Engineer: The site on EIICBA-Glc 2 mixes greasy methionine and valine side chains with charged groups and backbone that can accept hydrogen bonds. How does a minibinder cover the first kind of surface while satisfying the second?

The target sequence is: MFKNLFKKSKDQHIYAPVNGKIVSLENVPDPVFSQKMMGEGIAILPSDGKIAAPFDGKVVQIPETKHAIGLVTDEGLELLIHVGLETVGLKGEGFRVEVNTGDTVSKGQLLMEADLPYIKEHAADIITPIIITNSNDLDKQFTYAEETVAKQGETMIITLN

The starting binder, 74 residues long, is: RPMLTQIPFGDDLFVYVRPIPGSGGKRVRLWITSNAFYDPDIDDPDGVVILDVTVDEAREIIQALLRELRASRR

This is the structural model for those sequences.
């Protein structure tokens, strides 16, 4: 019997970018996310405001209002981390971004800090959707974490295979 | 105030989304504009594309715009 010379396709993992509680996307109180208008994903209710890269990749978008970060893997998976809800209205207040569009980032690298008390007081919610924005264009199955606790850089929140 | 969500597509195009009251969560209004700070309760709608659509139609429009944004980066 010939040895299989080709490895099976390696699973891709999205690690938790923030510490907190894992929440299914359907329970986010914003139809843009809960109705999957921007794609498949999950959310995290953050326990602290440090947002780290969930995989090795490149920064493709940082809105002028700094409330979100878009990333891409070499395999072409595009991810949006959207910090809080209606946070575009803060006009950059409460966010400090540590990277630039075009930067290469490594898993666990700090991307930004969010002032959660400020966001909780001035925006709609701190819950943070994590969306695969090209999920409909990927030929992959998505498996979501069964855990309820997200540990930044450790918990595999989404597995693609 | 009804929830208003902005979806930015790069620096030049924005879609604002609001549920239509009384639609049972099945319809939304979209405002498509170059104004990053548009407020449909205050601002003049001149030059703004306004669509009253189902959630499924909104998803298709948003996904088409995301594909165009990705293509523009290549």
């Amino acid at each position: 019997m010939f040895k299989n010379l080709f490895k099976k396709s390696k699973d891709q993992h999205i690690y938790a970018p923030v510490n907190g509680k894992i929440v299914s996307l359907e329970n986010v109180p914003d139809p843009v996310f809960s109705q999957k208008m921007m794609g498949e994903g999950i959310a995290i209710l953050p326990s602290d405001g440090k947002i780290a890269a969930p995989f090795d990749g490149k920064v493709v978008q940082i809105p002028e209002t700094k409330h979100a970060i878009g990333l891409v893997t070499d395999e072409g998976l595009e991810l949006l981390i959207h910090v809080g809800l209606e946070t575009v209205g803060l006009k950059g207040e409460g966010f400090r971004v540590e990277v630039n569009t075009g930067d290469t980032v490594s898993k666990g690298q700090l991307l930004m800090e969010a002032d959660l008390p400020y966001i909780k007081e001035h925006a709609a919610d701190i819950i943070t959707p994590i969306i695969i924005t090209n999920s409909n264009d990927l030929d992959k199955q998505f498996t979501y974490a069964e855990e309820t606790v997200a540990k930044q850089g450790e918990t595999m929140i989404i597995t693609l295979n | 105030r009804p929830m208003l969500t902005q979806i930015p597509f790069g620096d030049d195009l924005f879609v604002y989304v609001r549920p239509i009251p009384g639609s049972g969560g099945k319809r939304v209004r979209l405002w498509i504009t170059s104004n990053a700070f548009y407020d449909p309760d205050i601002d003049d709608p001149d030059g703004v594309v306004i669509l009253d659509v189902t959630v499924d139609e909104a998803r298709e429009i948003i996904q088409a715009l995301l594909r165009e944004l990705r293509a523009s980066r290549r």

Analyst: The structures here are models, so every effect on binding is a prediction, not a measurement. The binder's strands lay T5, I7 and V17 against target V32. Its helix covers target M37 and M38, then reaches the target's acidic E78 and D137 with arginines. Each candidate is compared with the working design, the best so far, and its changes are kept only if it improves on that design.

Engineer: What does Q6→R + P40→D + Q63→R do?

Analyst: It is predicted to be very harmful, leaving no reliable binding pose. Binder Q6 rested on target V88, P40 had no steady contact, and Q63 hydrogen-bonded to the backbone of target M37 and M38. Losing those bonds may matter, but no change is isolated.

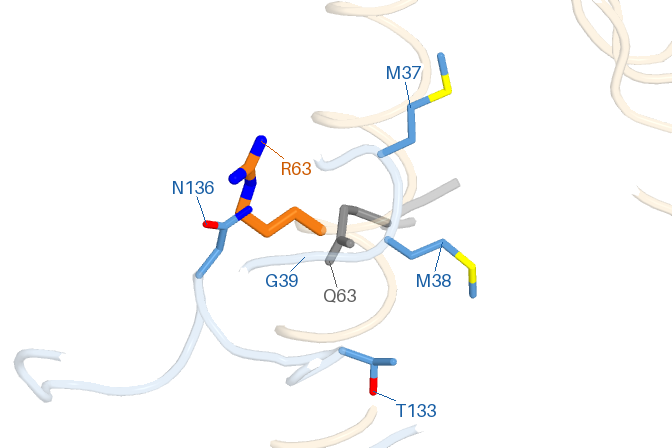
Q63→R is overlaid on the earlier pose, with the old side chain gray, the new one orange, and target residues including M37, M38 and N136 blue. Dashes in these pictures mark polar contacts in a single prediction; the text follows the consensus of the predictions, so the two can differ.

Engineer: And R59→L, in the helix?

Analyst: This is predicted to be very harmful too, with no dependable placement. The arginine lay against target K36 and M37 and hydrogen-bonded to the backbone of Q35 and K36. Leucine's side chain cannot donate such bonds, which probably explains the loss.

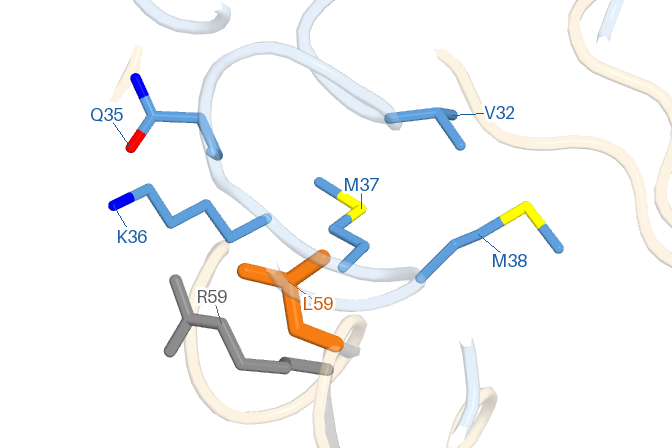
R59→L is overlaid on the earlier pose beside target Q35, K36 and M37.

Engineer: How about Q63→H?

Analyst: Histidine is predicted to be harmful. It keeps the bond to the target's M37 backbone but trades the one at M38 for target N136. Despite gains elsewhere, binder A58, R59 and L66 lose packing along target K36 to M38, suggesting that glutamine fits this loop better.

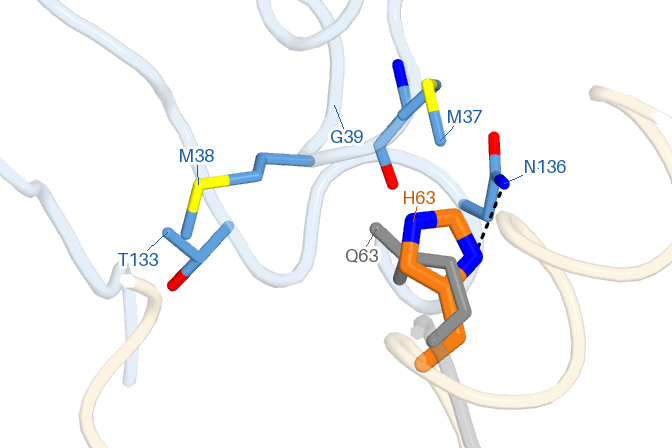
Q63→H is shown with target M37, M38 and N136.

Engineer: What happens with L4→I + R59→L + R73→Q?

Analyst: The set is predicted to be very harmful, and no convincing complex forms. Binder L4 only grazed target E86, while R73 touched target V60 and paired with E78. R59→L does comparable damage alone, so this says little about its companions.

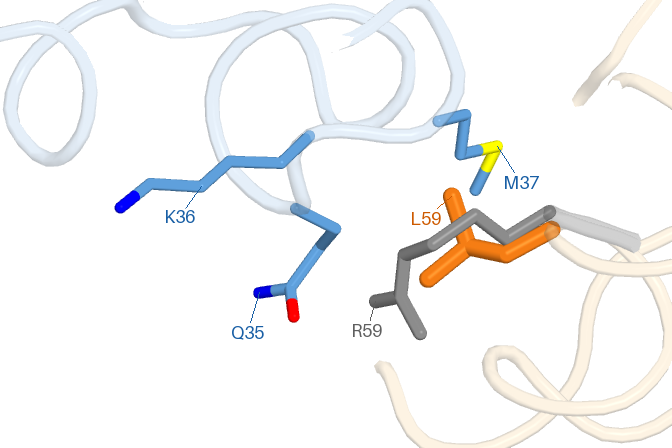
R59→L appears on the earlier pose near target Q35, K36 and M37.

Engineer: Take M3→H + Q6→R + V55→I.

Analyst: These are predicted to be harmless, but bring no gain and are not kept. Binder H3 gives up target P29 and adds a hydrogen bond to E86. Binder R6 still meets target V88, and I55 still meets target Q35 and M37. Largely preserved contacts may explain the tolerance.

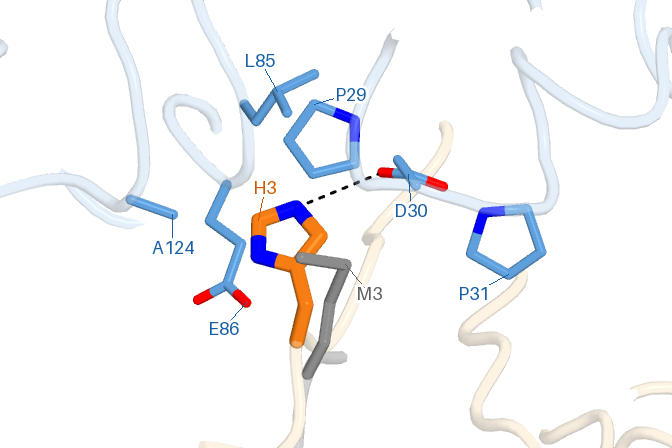
M3→H is shown with target P29, D30 and E86.

Engineer: What about G25→A, in a loop?

Analyst: It is predicted to be helpful and enters the working design. Neither residue touches the target steadily. Elsewhere, binder T5 gains target F33 and binder G10 makes a backbone hydrogen bond to target Q61, while R59 loses its packing against target K36. Alanine may restrict a flexible loop, but no direct contact explains the benefit.

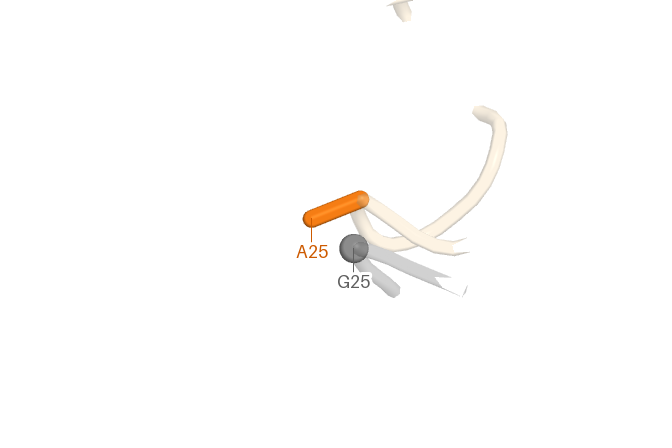
G25→A is shown with no target residue close enough to draw.

Engineer: From there, how does F37→H + V55→Q + R67→N fare?

Analyst: Together they are predicted to be harmful. Binder F37 lay across target E64, T65 and K91, whereas histidine keeps only E64. Binder Q55 retains the valine's partners, but the shorter N67 hardly reaches target D137. Reduced coverage at either spot could be responsible.

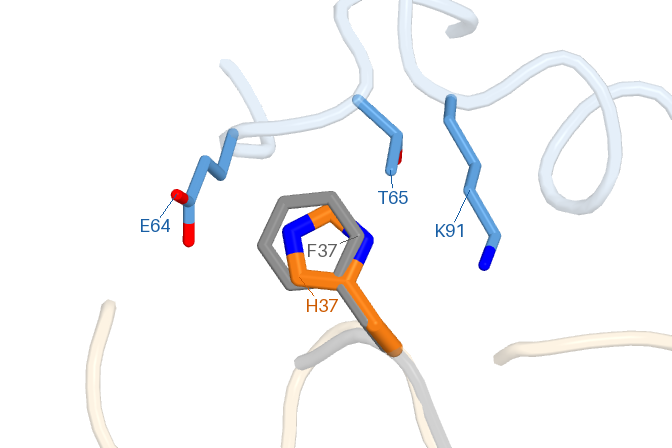
F37→H is shown beside target E64, T65 and K91.

Engineer: And L4→F + F37→M + L66→E?

Analyst: That candidate is predicted to be very harmful and has no settled pose. It enlarges a marginal residue, removes the ring beside target K91, and puts a charge where binder L66 met target M38. Burying that charge is a plausible cost, though the effects cannot be separated.

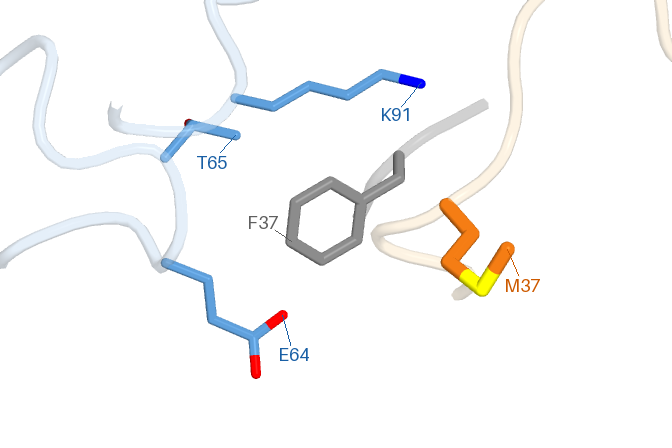
F37→M is overlaid on the earlier pose near target E64, T65 and K91.

Engineer: What does R73→L do by itself?

Analyst: Leucine here is predicted to be very harmful, with no trustworthy docking. The arginine, near the helix end, leaned on target V60 and formed a salt bridge with E78. Leucine alters charge, reach and branching at once, so the lost bridge need not be the cause.

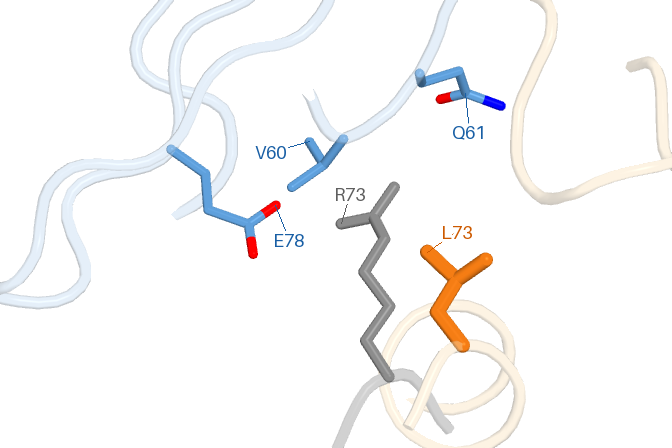
R73→L is placed on the earlier pose beside target V60, Q61 and E78.

Engineer: Suppose it comes as L4→F + V17→S + R73→L.

Analyst: Again the result is predicted to be very harmful, and the pose is unresolved. Serine removes the greasy surface that binder V17 offered target V32, but R73→L could account for the outcome alone.

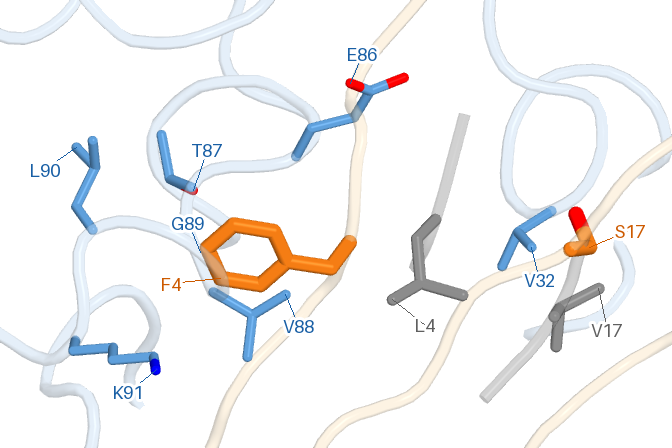
L4→F and V17→S are overlaid on the earlier pose with target V32, E86 and V88.

Engineer: How about A36→F + V55→M + I62→M?

Analyst: These enlargements are predicted to be very harmful. Binder F36 settles on target T65, which alanine only brushed, but neighboring F37 loses target E64. Binder M55 loses target M37, while M62 keeps it. The strand also sheds packing on target F33 and Q61, so the added bulk may shift the whole fit.

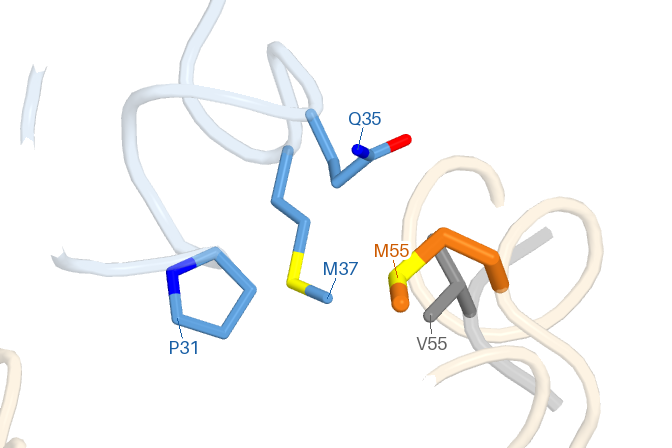
V55→M is shown with target P31, Q35 and M37.

Engineer: What is the effect of L66→D?

Analyst: Aspartate is predicted to be very harmful. Hydrophobic contact with target M38 gives way to a negative charge near target E78, and binder Q63 loses its bonds to the target's M37 and M38 backbone. Repulsion and lost packing probably both contribute.

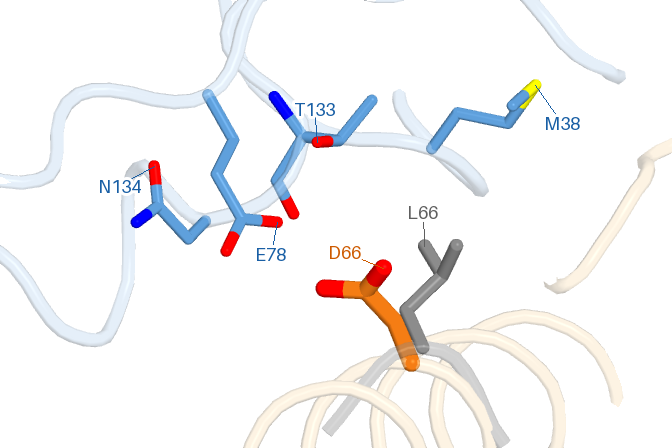
L66→D is shown among target M38, E78, T133 and N134.

Engineer: And T5→D, on the first strand?

Analyst: That change is predicted to be harmful. Threonine hydrogen-bonded to target D30 and touched V32 and F33. Aspartate instead bonds to target H82 and the E86 backbone, and lies against L85. It may be avoiding the like charge of D30, and its new partners apparently do not compensate.

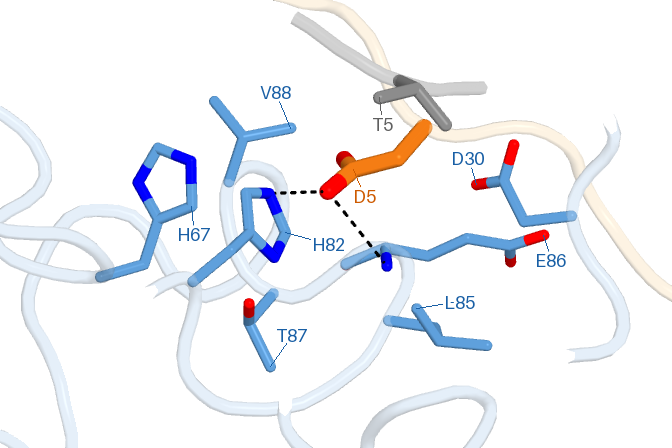
T5→D is shown with target D30, H82, L85 and E86.

Engineer: Consider I7→K + V17→T + V55→H.

Analyst: The trio is predicted to be very harmful, yielding no credible pose. Binder I7, V17 and V55 together covered target V32, M37 and M38. Every replacement is more polar, which likely suits that greasy patch poorly, though none can be singled out.

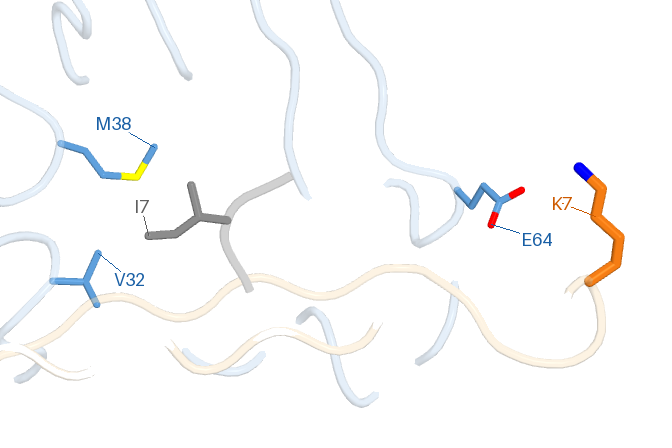
I7→K is overlaid on the earlier pose near target V32, M38 and E64.

Engineer: What about just I7→A?

Analyst: Trimming it is predicted to be harmful. Alanine still touches target M38 but no longer reaches V32, and binder T5 loses its hold on target D30 and V32. Isoleucine seems both to fill this space and to position its neighbor.

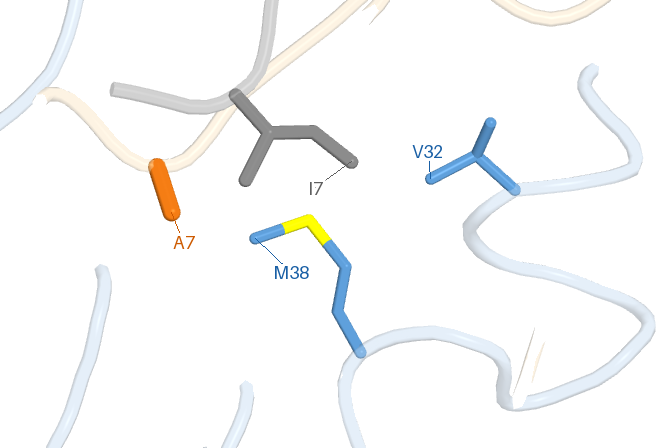
I7→A is shown with target V32 and M38.

Engineer: How does L66→H do?

Analyst: It is predicted to be very harmful. Histidine leaves target M38 to hydrogen-bond with T133, and binder Q63 again loses its bonds to the target's M37 and M38 backbone. As with aspartate, a polar residue here appears to unseat the helix from the methionine loop.

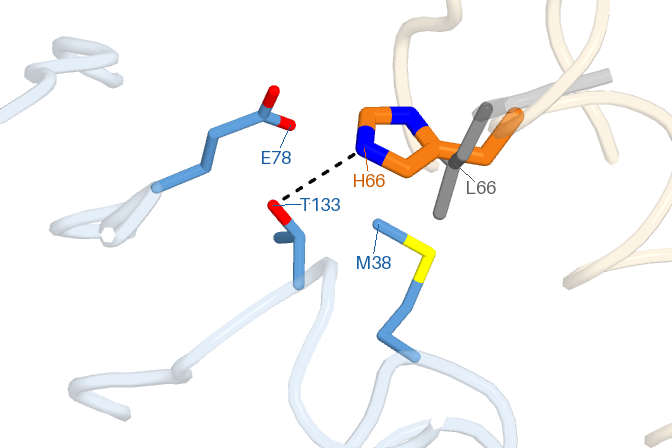
L66→H is shown beside target M38, E78 and T133.

Engineer: And F37→Y + L66→F + L69→W?

Analyst: This combination is predicted to be very helpful and becomes the working design. Binder Y37 keeps target E64, T65 and K91. Binder F66 holds target M38 and adds T133. Where L69 only skimmed target Q61, tryptophan covers both V60 and Q61. The binder's A25 backbone also bonds to target Q35. The rings plausibly extend the packing while preserving existing partners, but the credit belongs to the set.

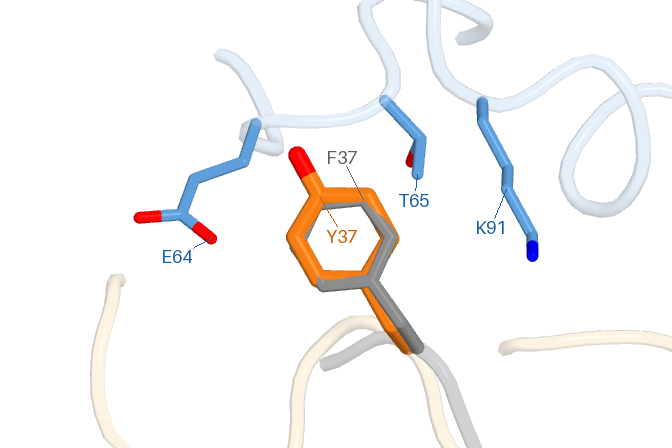
F37→Y is shown with target E64, T65 and K91.

Engineer: What follows from M3→I + L4→F + I62→Y?

Analyst: They are predicted to be very harmful. Binder I3 loses target L85, F4 gains target V88, and Y62 moves from target M37 to M38. Binder Q63 and F66 both lose M38, and W69 loses target V60. Tyrosine may crowd out its helix neighbors, although its effect is not isolated.

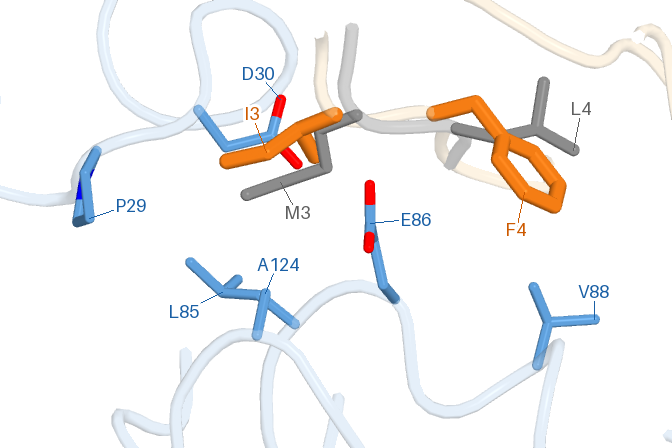
M3→I and L4→F are shown with target D30, L85, E86 and V88.

Engineer: What does R73→M do?

Analyst: Methionine is predicted to be harmless, with no advantage, so arginine stays. Contact with target V60 survives while the salt bridge to E78 disappears. A long, flexible chain may matter more here than charge. However, leucine was assessed before binder F66 and W69 were present, so the surroundings differ too.

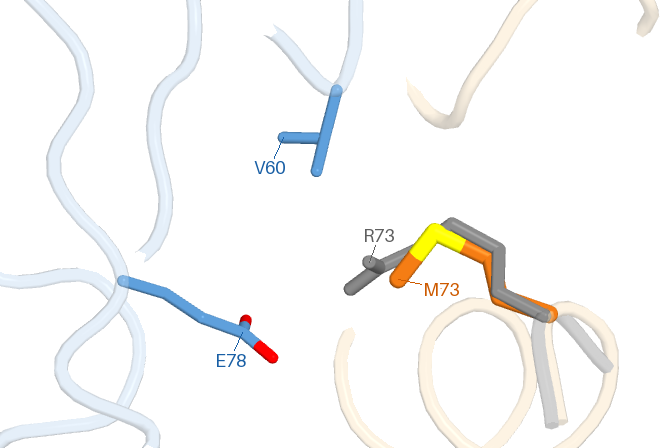
R73→M is shown beside target V60 and E78.

Engineer: Which design comes out best overall?

Analyst: It carries G25→A + F37→Y + L66→F + L69→W, has a confidently modeled interface, and is predicted to bind far better than the start.

Its sequence is: RPMLTQIPFGDDLFVYVRPIPGSGAKRVRLWITSNAYYDPDIDDPDGVVILDVTVDEAREIIQALFREWRASRR

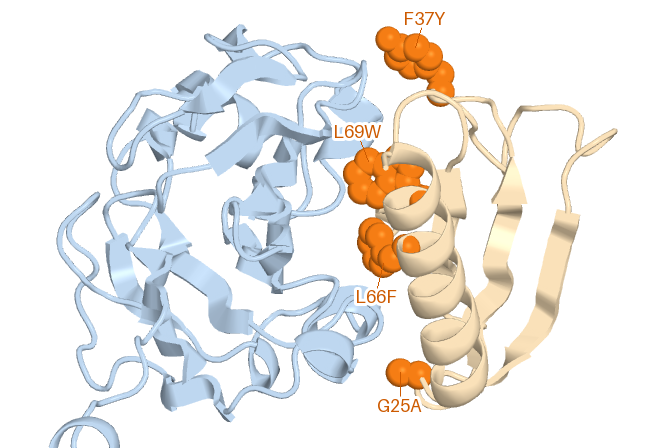
The final complex shows the target in pale blue and the binder in pale orange, with side chains that differ from the start as orange spheres.

Engineer: So what does this target want from a binder?

Analyst: The predictions favor hydrophobic cover over target V32, M37 and M38, supplied by binder I7, V17, I62 and F66. Around it they favor well-placed hydrogen-bond donors: binder T5 for target D30, and binder R59 and Q63 for the target backbone from Q35 to M38. The binder's aromatic Y37, F66 and W69 are favored as a group, and so is alanine at loop position 25. Binder R67 and R70 pair with the target's acidic edge, while position 73 accepts arginine or methionine against target V60.

The predictions disfavor aspartate or histidine at binder position 66, aspartate at 5, alanine at 7, histidine at 63, and leucine at 59 or 73. Replacements at 62 appear only in losing combinations, so they call for caution. Throughout, a new contact tends to be a poor trade when it costs the existing hold on target V32 or the methionine loop.